Scientist: The target is a TetR-family transcriptional regulator from Clostridia, with a Firmicutes-type C-terminal domain, and this may be only part of it: MGKNLKFVNEKHEKNYISLINKFVSKINKDIDVVLKLISIDEVYNIAKEYIKGTTIEFKELLNDSRMTNTALFIGELAYSFLIKKFAVKSISSTRNLDTDTRNFIINLLDSYATLDKQKISCA

The starting design is an 89-residue minibinder: MSEEEEEEKLIEELNKDKKLAKFVEAVLLEAVDLLEGKGNAEKKLEENKKRLVKEFPDLSKEKLDRIFKFLDKKYDEIKKEVEEDFKKQ

The two are predicted to dock like this:
Amino acid sequence: MGKNLKFVNEKHEKNYISLINKFVSKINKDIDVVLKLISIDEVYNIAKEYIKGTTIEFKELLNDSRMTNTALFIGELAYSFLIKKFAVKSISSTRNLDTDTRNFIINLLDSYATLDKQKISCA
Amino acid sequence: MSEEEEEEKLIEELNKDKKLAKFVEAVLLEAVDLLEGKGNAEKKLEENKKRLVKEFPDLSKEKLDRIFKFLDKKYDEIKKEVEEDFKKQ
Repeated sequence: MGKNLKFVNEKHEKNYISLINKFVSKINKDIDVVLKLISIDEVYNIAKEYIKGTTIEFKELLNDSRMTNTALFIGELAYSFLIKKFAVKSISSTRNLDTDTRNFIINLLDSYATLDKQKISCA
Repeated sequence: MSEEEEEEKLIEELNKDKKLAKFVEAVLLEAVDLLEGKGNAEKKLEENKKRLVKEFPDLSKEKLDRIFKFLDKKYDEIKKEVEEDFKKQ
């Protein structure tokens, strides 16, 4: 029985389900985390326009003028799973995250970082 | 070497280890949450430092110390920003 990550809300979960259905053939741990992040409603309303097949046009998304500071932080964090980049260099920009969204992100990052370190018997 | 240069070098090393980087990022985000709610952020930071040692046992003592110093510095920056905001209200 694996841990189920609580989504921020029902809308977030519905957004994620919409995305995961499109990416089934390409899914891995990194892609799954990306989809969980960009499905957060504040990002998703813009990000859905930048999904082409199983590709997310991150550079165009992150330059979209409709992106709030919160959406940009989440989008850059998601992109960091696809490129080798530490995403939380500036803490000040994250102070306006609401509690539920911040807790979702904290738990997502912690789980990603530590889940495979649980004693998997094949290792 | 300046503090900025030391930080940039550590970040370059974190870029090479995605799981370590995401653990460190989670710790920093949690610190923001805790410091804005006042209270137990320092205790939780120490708990997370212990978790870092446990979850990443292959880290050298030198690298671990550099990560701790980085976390302490960032924690202090967040704390000062939060305290300044409350004093302005």

Where does it sit?

Colleague: Mainly, its second helix lies across the target's Phe81, Phe86, Val88, Ile106, Leu109 and Tyr112. Target residues Lys84 and Lys85 flank one end of the site, Arg95 and Arg102 the other. All structures and binding changes here come from computation, not measurement.

Scientist: Each step modifies the best design so far, the parent sequence. What does Lys22Ile do in helix 2?

Colleague: It is expected to reduce affinity sharply. Isoleucine still rests against the target's Phe81, Leu109 and Tyr112, but cannot make lysine's hydrogen bond to Ser80. That suggests the polar tip matters.

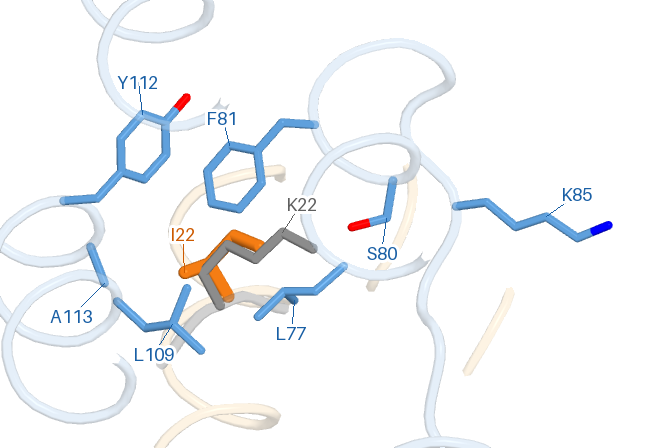
Lys22Ile, with the old side chain gray, the new one orange, and target residues including Ser80, Phe81 and Tyr112 blue. These views use one predicted model apiece and draw its polar contacts as dashes; some don't hold up in repeat predictions, and the text doesn't count them.

Scientist: What about Glu25Asp/Leu28Trp/Glu36Arg/Glu81Met?

Colleague: It is predicted to bind far worse, with no reliable placement. In the parent, Glu25 hydrogen-bonds to the backbone of target Ala87, Leu28 touches Val88 and Ile91, and both Glu36 and Glu81 pair with Arg95. Losing those acids may hurt, but the effects are inseparable.

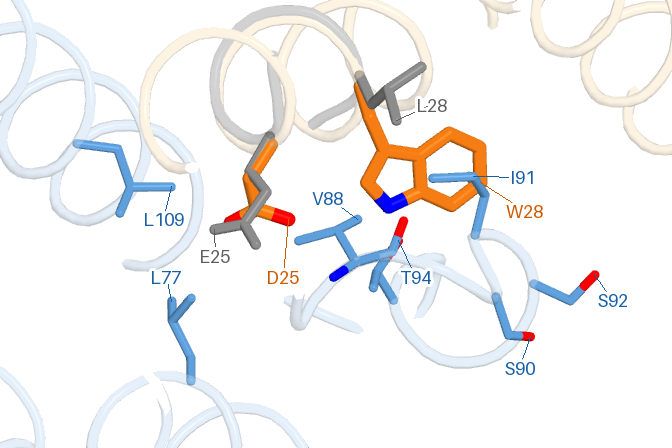
Glu25Asp/Leu28Trp overlaid on the parent's pose, near target Val88 and Ile91.

Scientist: And Asn15Lys/Asp33Trp, in helices 1 and 2?

Colleague: That pair is expected to reduce affinity. Lys15 loses asparagine's hydrogen bond to the target's Phe86 backbone and brings positive charge beside Lys84 and Lys85. Trp33 gains hydrogen bonds to target Thr94 and packing on Leu97 and Ile105, but forfeits the Arg102 salt bridge. Either substitution could be responsible.

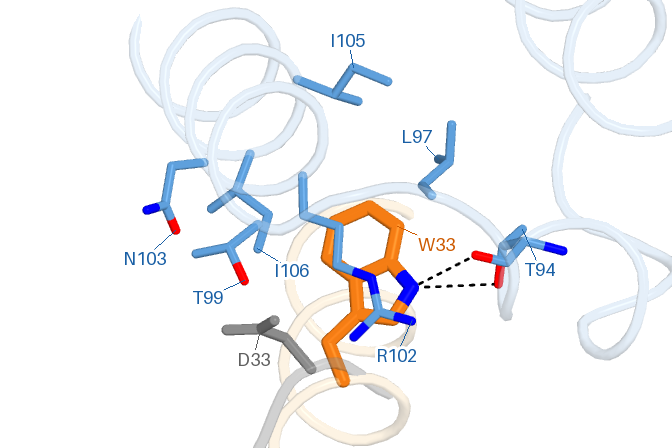
Asp33Trp beside target Thr94, Leu97 and Arg102.

Scientist: How does Ala21Met fare in helix 2?

Colleague: Predicted affinity is about unchanged. Alanine only grazes the target's Phe86, while methionine lies against Lys84, Lys85 and Phe86. The added contact brings no clear benefit, so the parent stays.

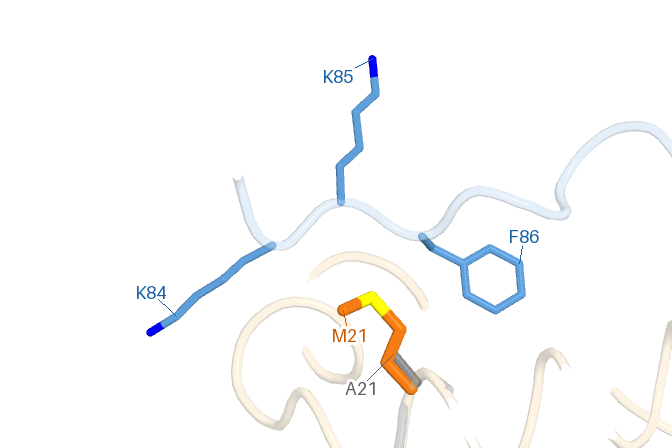
Ala21Met with target Lys84, Lys85 and Phe86.

Scientist: What happens with Lys19Arg/Leu29Ile/Glu30Asp/Arg51Gln?

Colleague: Much worse binding is predicted. The binder loses salt bridges from Lys19 to target Asp116 and from Arg51, in helix 3, to Asp110. Ile29 exchanges target Thr94 for Arg102, and the binder's Asp30 settles against Ile106. The lost charge pairs are plausible causes, though neither is isolated.

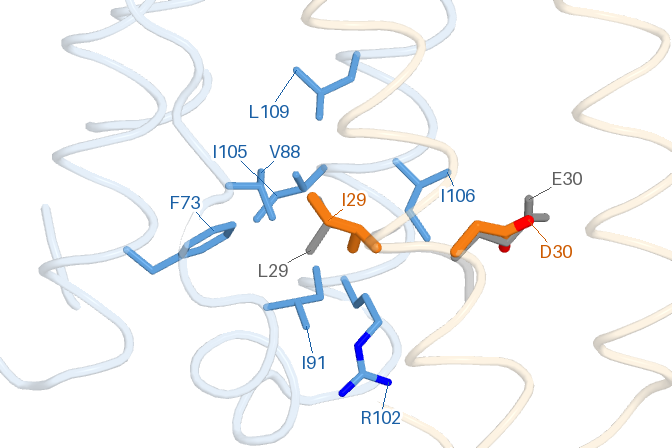
Leu29Ile/Glu30Asp near target Phe73, Arg102 and Ile106.

Scientist: And Ala21Ile/Lys22Leu/Glu25Ala/Leu29Phe, all in helix 2?

Colleague: This is expected to reduce affinity greatly, and its pose is uncertain. The new side chains cannot supply the hydrogen bonds from Lys22 to target Ser80 or Glu25 to Ala87. Phenylalanine may also crowd Leu29's place against target Phe73, Thr94 and Ile106.

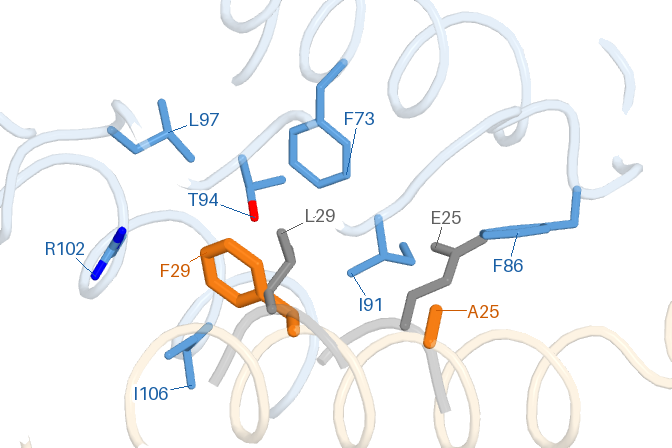
Glu25Ala/Leu29Phe with target Phe73, Phe86 and Ile106.

Scientist: What of Lys18Arg/Glu25Ala?

Colleague: It is predicted to bind far worse, without a dependable pose. The parent's Lys18, in helix 2, pairs with target Asp30 and hydrogen-bonds to the Phe81 backbone. Arginine keeps the charge, whereas alanine removes most of Glu25's side chain, so I suspect the latter, without proof.

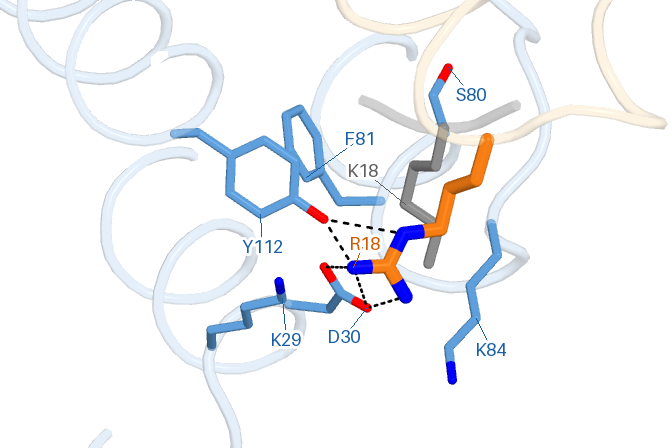
Lys18Arg near target Asp30, Phe81 and Tyr112.

Scientist: How about Glu25Phe/Ala26Glu/Glu30Leu/Phe56Pro?

Colleague: Expected affinity falls steeply, and no convincing complex emerges. Besides replacing Glu25, this puts a charge where little Ala26 meets the target's hydrophobic Leu109, which may be costly. Glu30 and the loop residue Phe56 only brush the target in the parent.

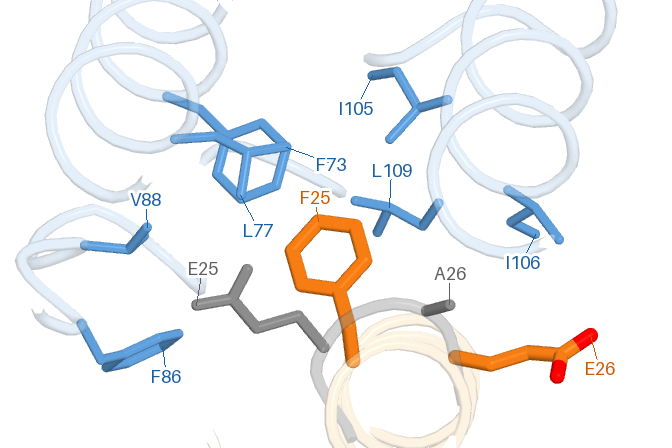
Glu25Phe/Ala26Glu near target Phe86, Val88 and Leu109.

Scientist: And Phe56Leu/Phe70His/Lys74Phe/Val82Leu, mostly in helix 4?

Colleague: The prediction is far worse binding, with the placement unresolved. Of these binder residues, only Phe70 makes substantial contact, against target Phe86. Histidine is more polar and may suit that spot poorly, or the binder's own packing may suffer.

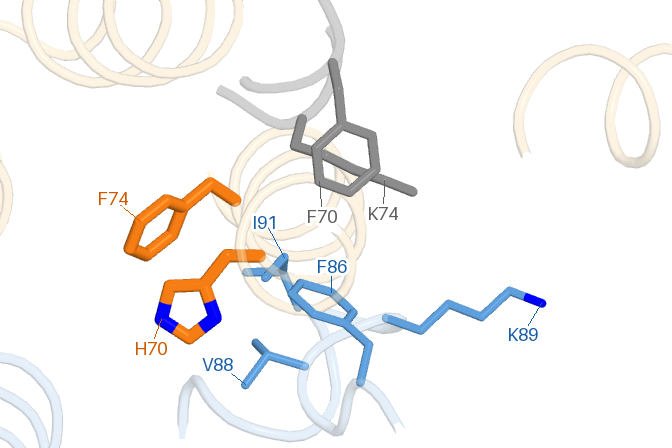
Phe70His/Lys74Phe overlaid on the parent's pose, near target Phe86 and Lys89.

Scientist: What does Asn15Glu do?

Colleague: It is expected to enhance affinity, and becomes the parent sequence. Glutamate keeps the hydrogen bond to the target's Phe86 backbone and now packs against that residue too, as does the binder's Leu28. Its negative charge probably suits the neighboring Lys84 and Lys85, although no salt bridge appears.

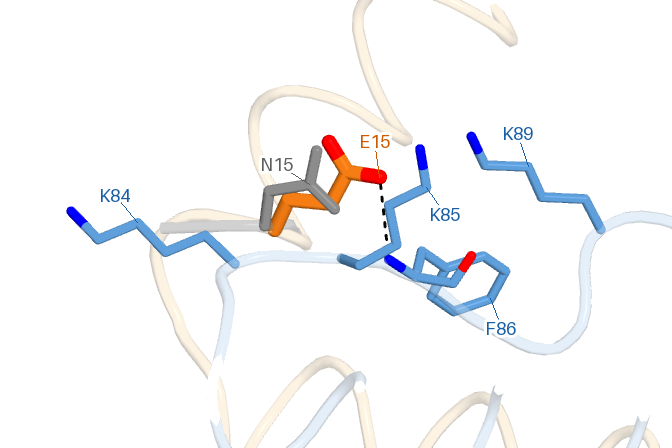
Asn15Glu beside target Lys84, Lys85 and Phe86.

Scientist: What about Lys18Met/Ala21Met?

Colleague: This pair is predicted to bind better, so both carry forward. Met18 gives up the salt bridge to target Asp30 and the backbone hydrogen bond to Phe81, but packs against Phe81, Lys84 and Tyr112. Met21 covers Lys84 through Phe86, and the binder's Glu15 now pairs with Lys85. Since Ala21Met alone was neutral in the earlier parent, the gain may come from Met18 or the combination.

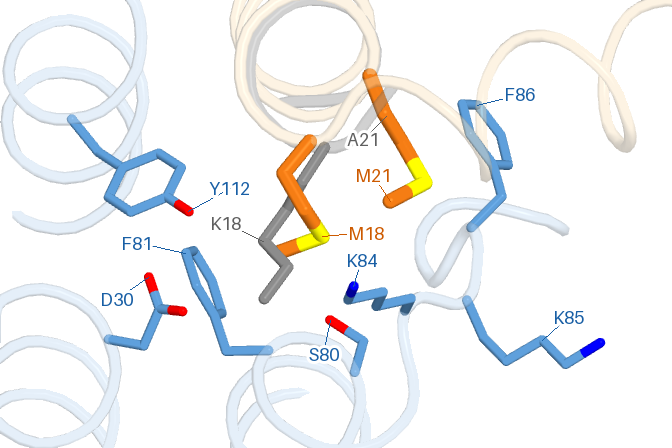
Lys18Met/Ala21Met with target Phe81, Lys84, Phe86 and Tyr112.

Scientist: And Ile11Ser/Glu25Asn/Leu29Val/Asp85Lys?

Colleague: A large drop in affinity is expected, with no trustworthy pose. Serine and valine shrink the hydrophobic side chains facing target Phe86 and Ile106, respectively. Asparagine may not reach Glu25's backbone partners, and lysine reverses the charge of helix 4's Asp85, which pairs with target Arg95. Any could contribute.

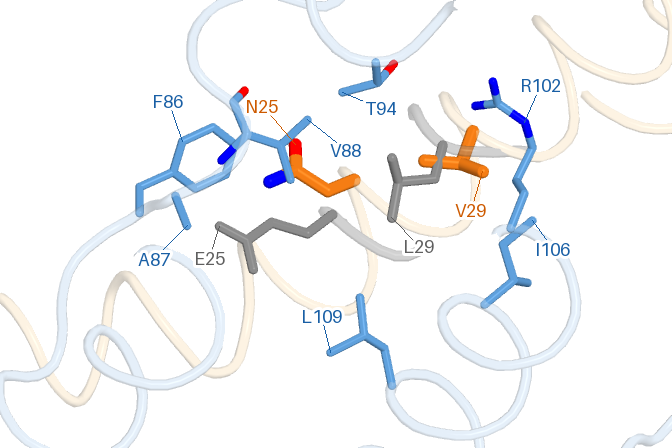
Glu25Asn/Leu29Val overlaid on the parent's pose, near target Phe86, Val88 and Ile106.

Scientist: How does Glu81Asp fare in helix 4?

Colleague: It is predicted to bind about as well as the parent, which stays. The shorter acid loses the salt bridge to target Arg95 and only skims Ser92 and Arg95, so this particular bridge seems dispensable.

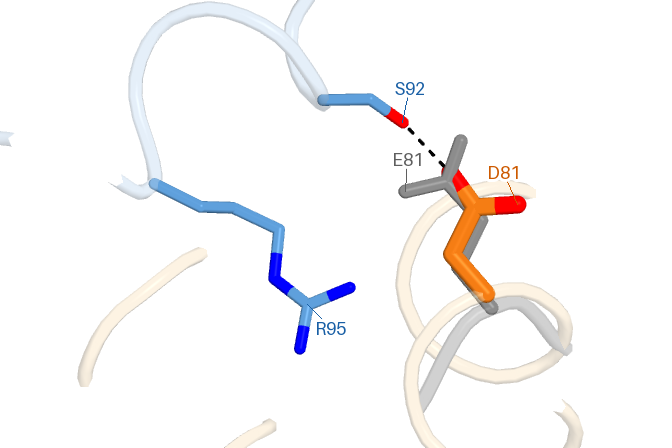
Glu81Asp near target Ser92 and Arg95.

Scientist: And Glu30Ser/Leu34Ala/Gly37Asn/Glu81Asp?

Colleague: Together they are expected to enhance affinity, giving a new parent. Ser30 draws back from target Met1 and Ile106, Ala34 makes no lasting contact, and Asn37 grazes Thr99 and Arg102. Asp81 replaces the Arg95 salt bridge with a hydrogen bond from its own backbone. Glu81Asp alone was neutral, so the helix 2 substitutions probably contribute, but the contacts don't show how.

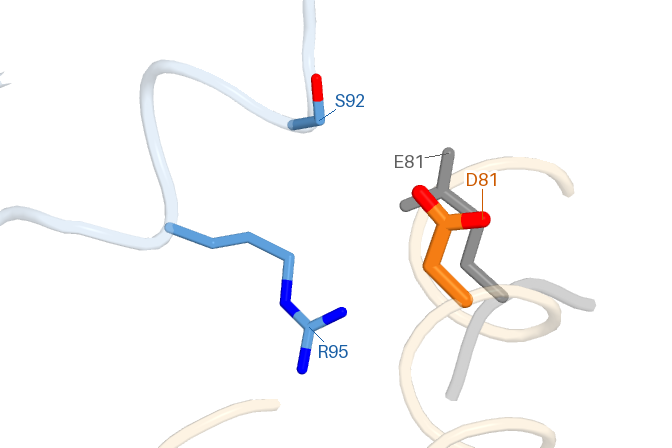
Glu81Asp, in this combination, with target Ser92 and Arg95.

Scientist: What happens with Met21Ile/Glu25Ala/Lys43Glu/Arg66Lys?

Colleague: It is predicted to bind much worse, and its position is unclear. The binder's Lys43 and Arg66, in helices 3 and 4, have no lasting target contacts. That points toward Met21 and Glu25, which both lie against the target's Phe86 loop.

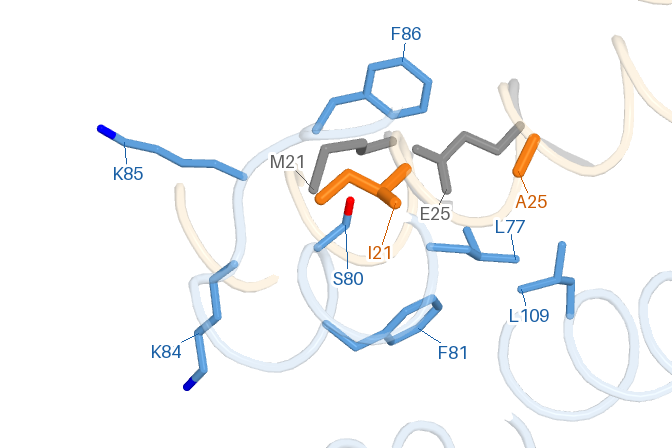
Met21Ile/Glu25Ala near target Lys84, Lys85 and Phe86.

Scientist: What about Lys22Glu/Glu25Asp/Glu36His/Lys74Phe?

Colleague: These are expected to reduce affinity severely, leaving no credible pose. Glutamate cannot donate Lys22's hydrogen bonds to target Ser80 and the Lys85 backbone. Aspartate shortens the reach toward Ala87, and histidine removes an acid paired with Arg95. The losses may compound.

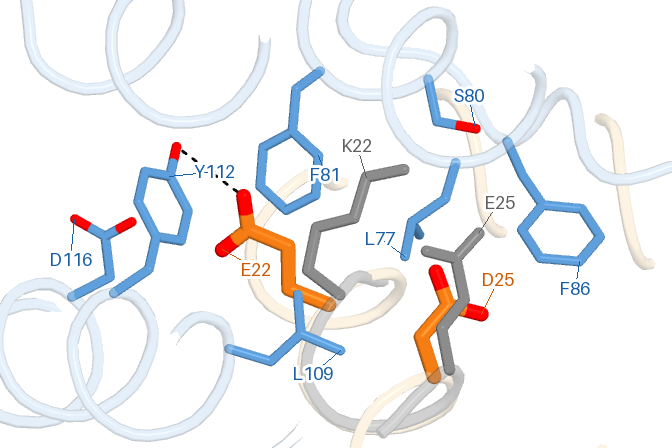
Lys22Glu/Glu25Asp near target Ser80, Phe81 and Phe86.

Scientist: And Ile11Met/Lys22Trp/Lys74Glu/Asp81Arg?

Colleague: Far worse binding is predicted, again without a settled pose. Tryptophan may be too bulky for Lys22's place among target Phe81, Leu109 and Tyr112, and Arg81 could repel Arg95. Helix 1's contact with Phe86 may change too, so no single cause stands out.

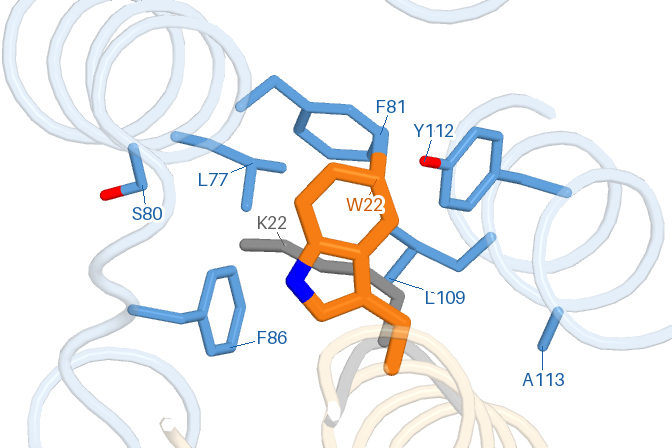
Lys22Trp among target Ser80, Phe81, Leu109 and Tyr112.

Scientist: Which design is best overall?

Colleague: The one carrying Asn15Glu/Lys18Met/Ala21Met/Glu30Ser/Leu34Ala/Gly37Asn/Glu81Asp. It is predicted to bind far better than the start, with a confidently modelled interface: MSEEEEEEKLIEELEKDMKLMKFVEAVLLSAVDALENKGNAEKKLEENKKRLVKEFPDLSKEKLDRIFKFLDKKYDEIKKDVEEDFKKQ

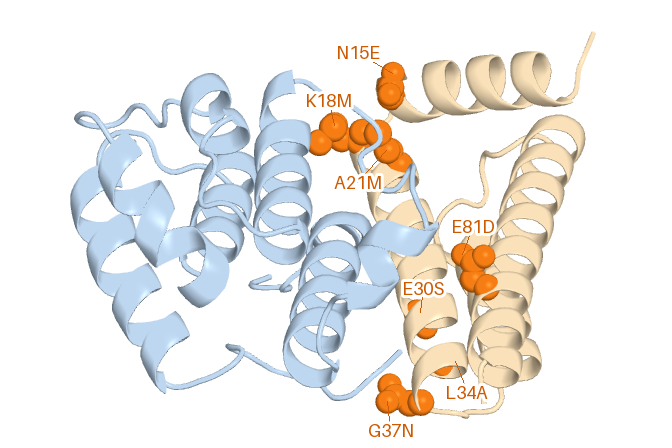
The final complex, target pale blue and binder pale orange, with side chains that differ from the start as orange spheres.

Scientist: So what does this target want from a binder?

Colleague: The predictions favor hydrophobic cover for target Phe86, supplied by the binder's Ile11, Leu14, Val24, Leu28 and Phe70, with small Ala26 against Leu109 and Leu29 against Ile106. Near target Lys84 and Lys85, they favor glutamate at binder position 15 and the methionine pair at 18 and 21.

They also favor keeping Lys22 for its hydrogen bond to target Ser80, and Glu25 for the Ala87 backbone, although Glu25 only ever changes alongside other residues. The best design matches charges at the edges: Asp33, Glu36 and Asp85 face target Arg102 and Arg95, while Lys19 and Arg51 face Asp116 and Asp110. The predictions argue against replacing Lys22 with a hydrophobic side chain and, less directly, against positive charges beside the target's lysines and arginines, or trading several polar contacts for bulk.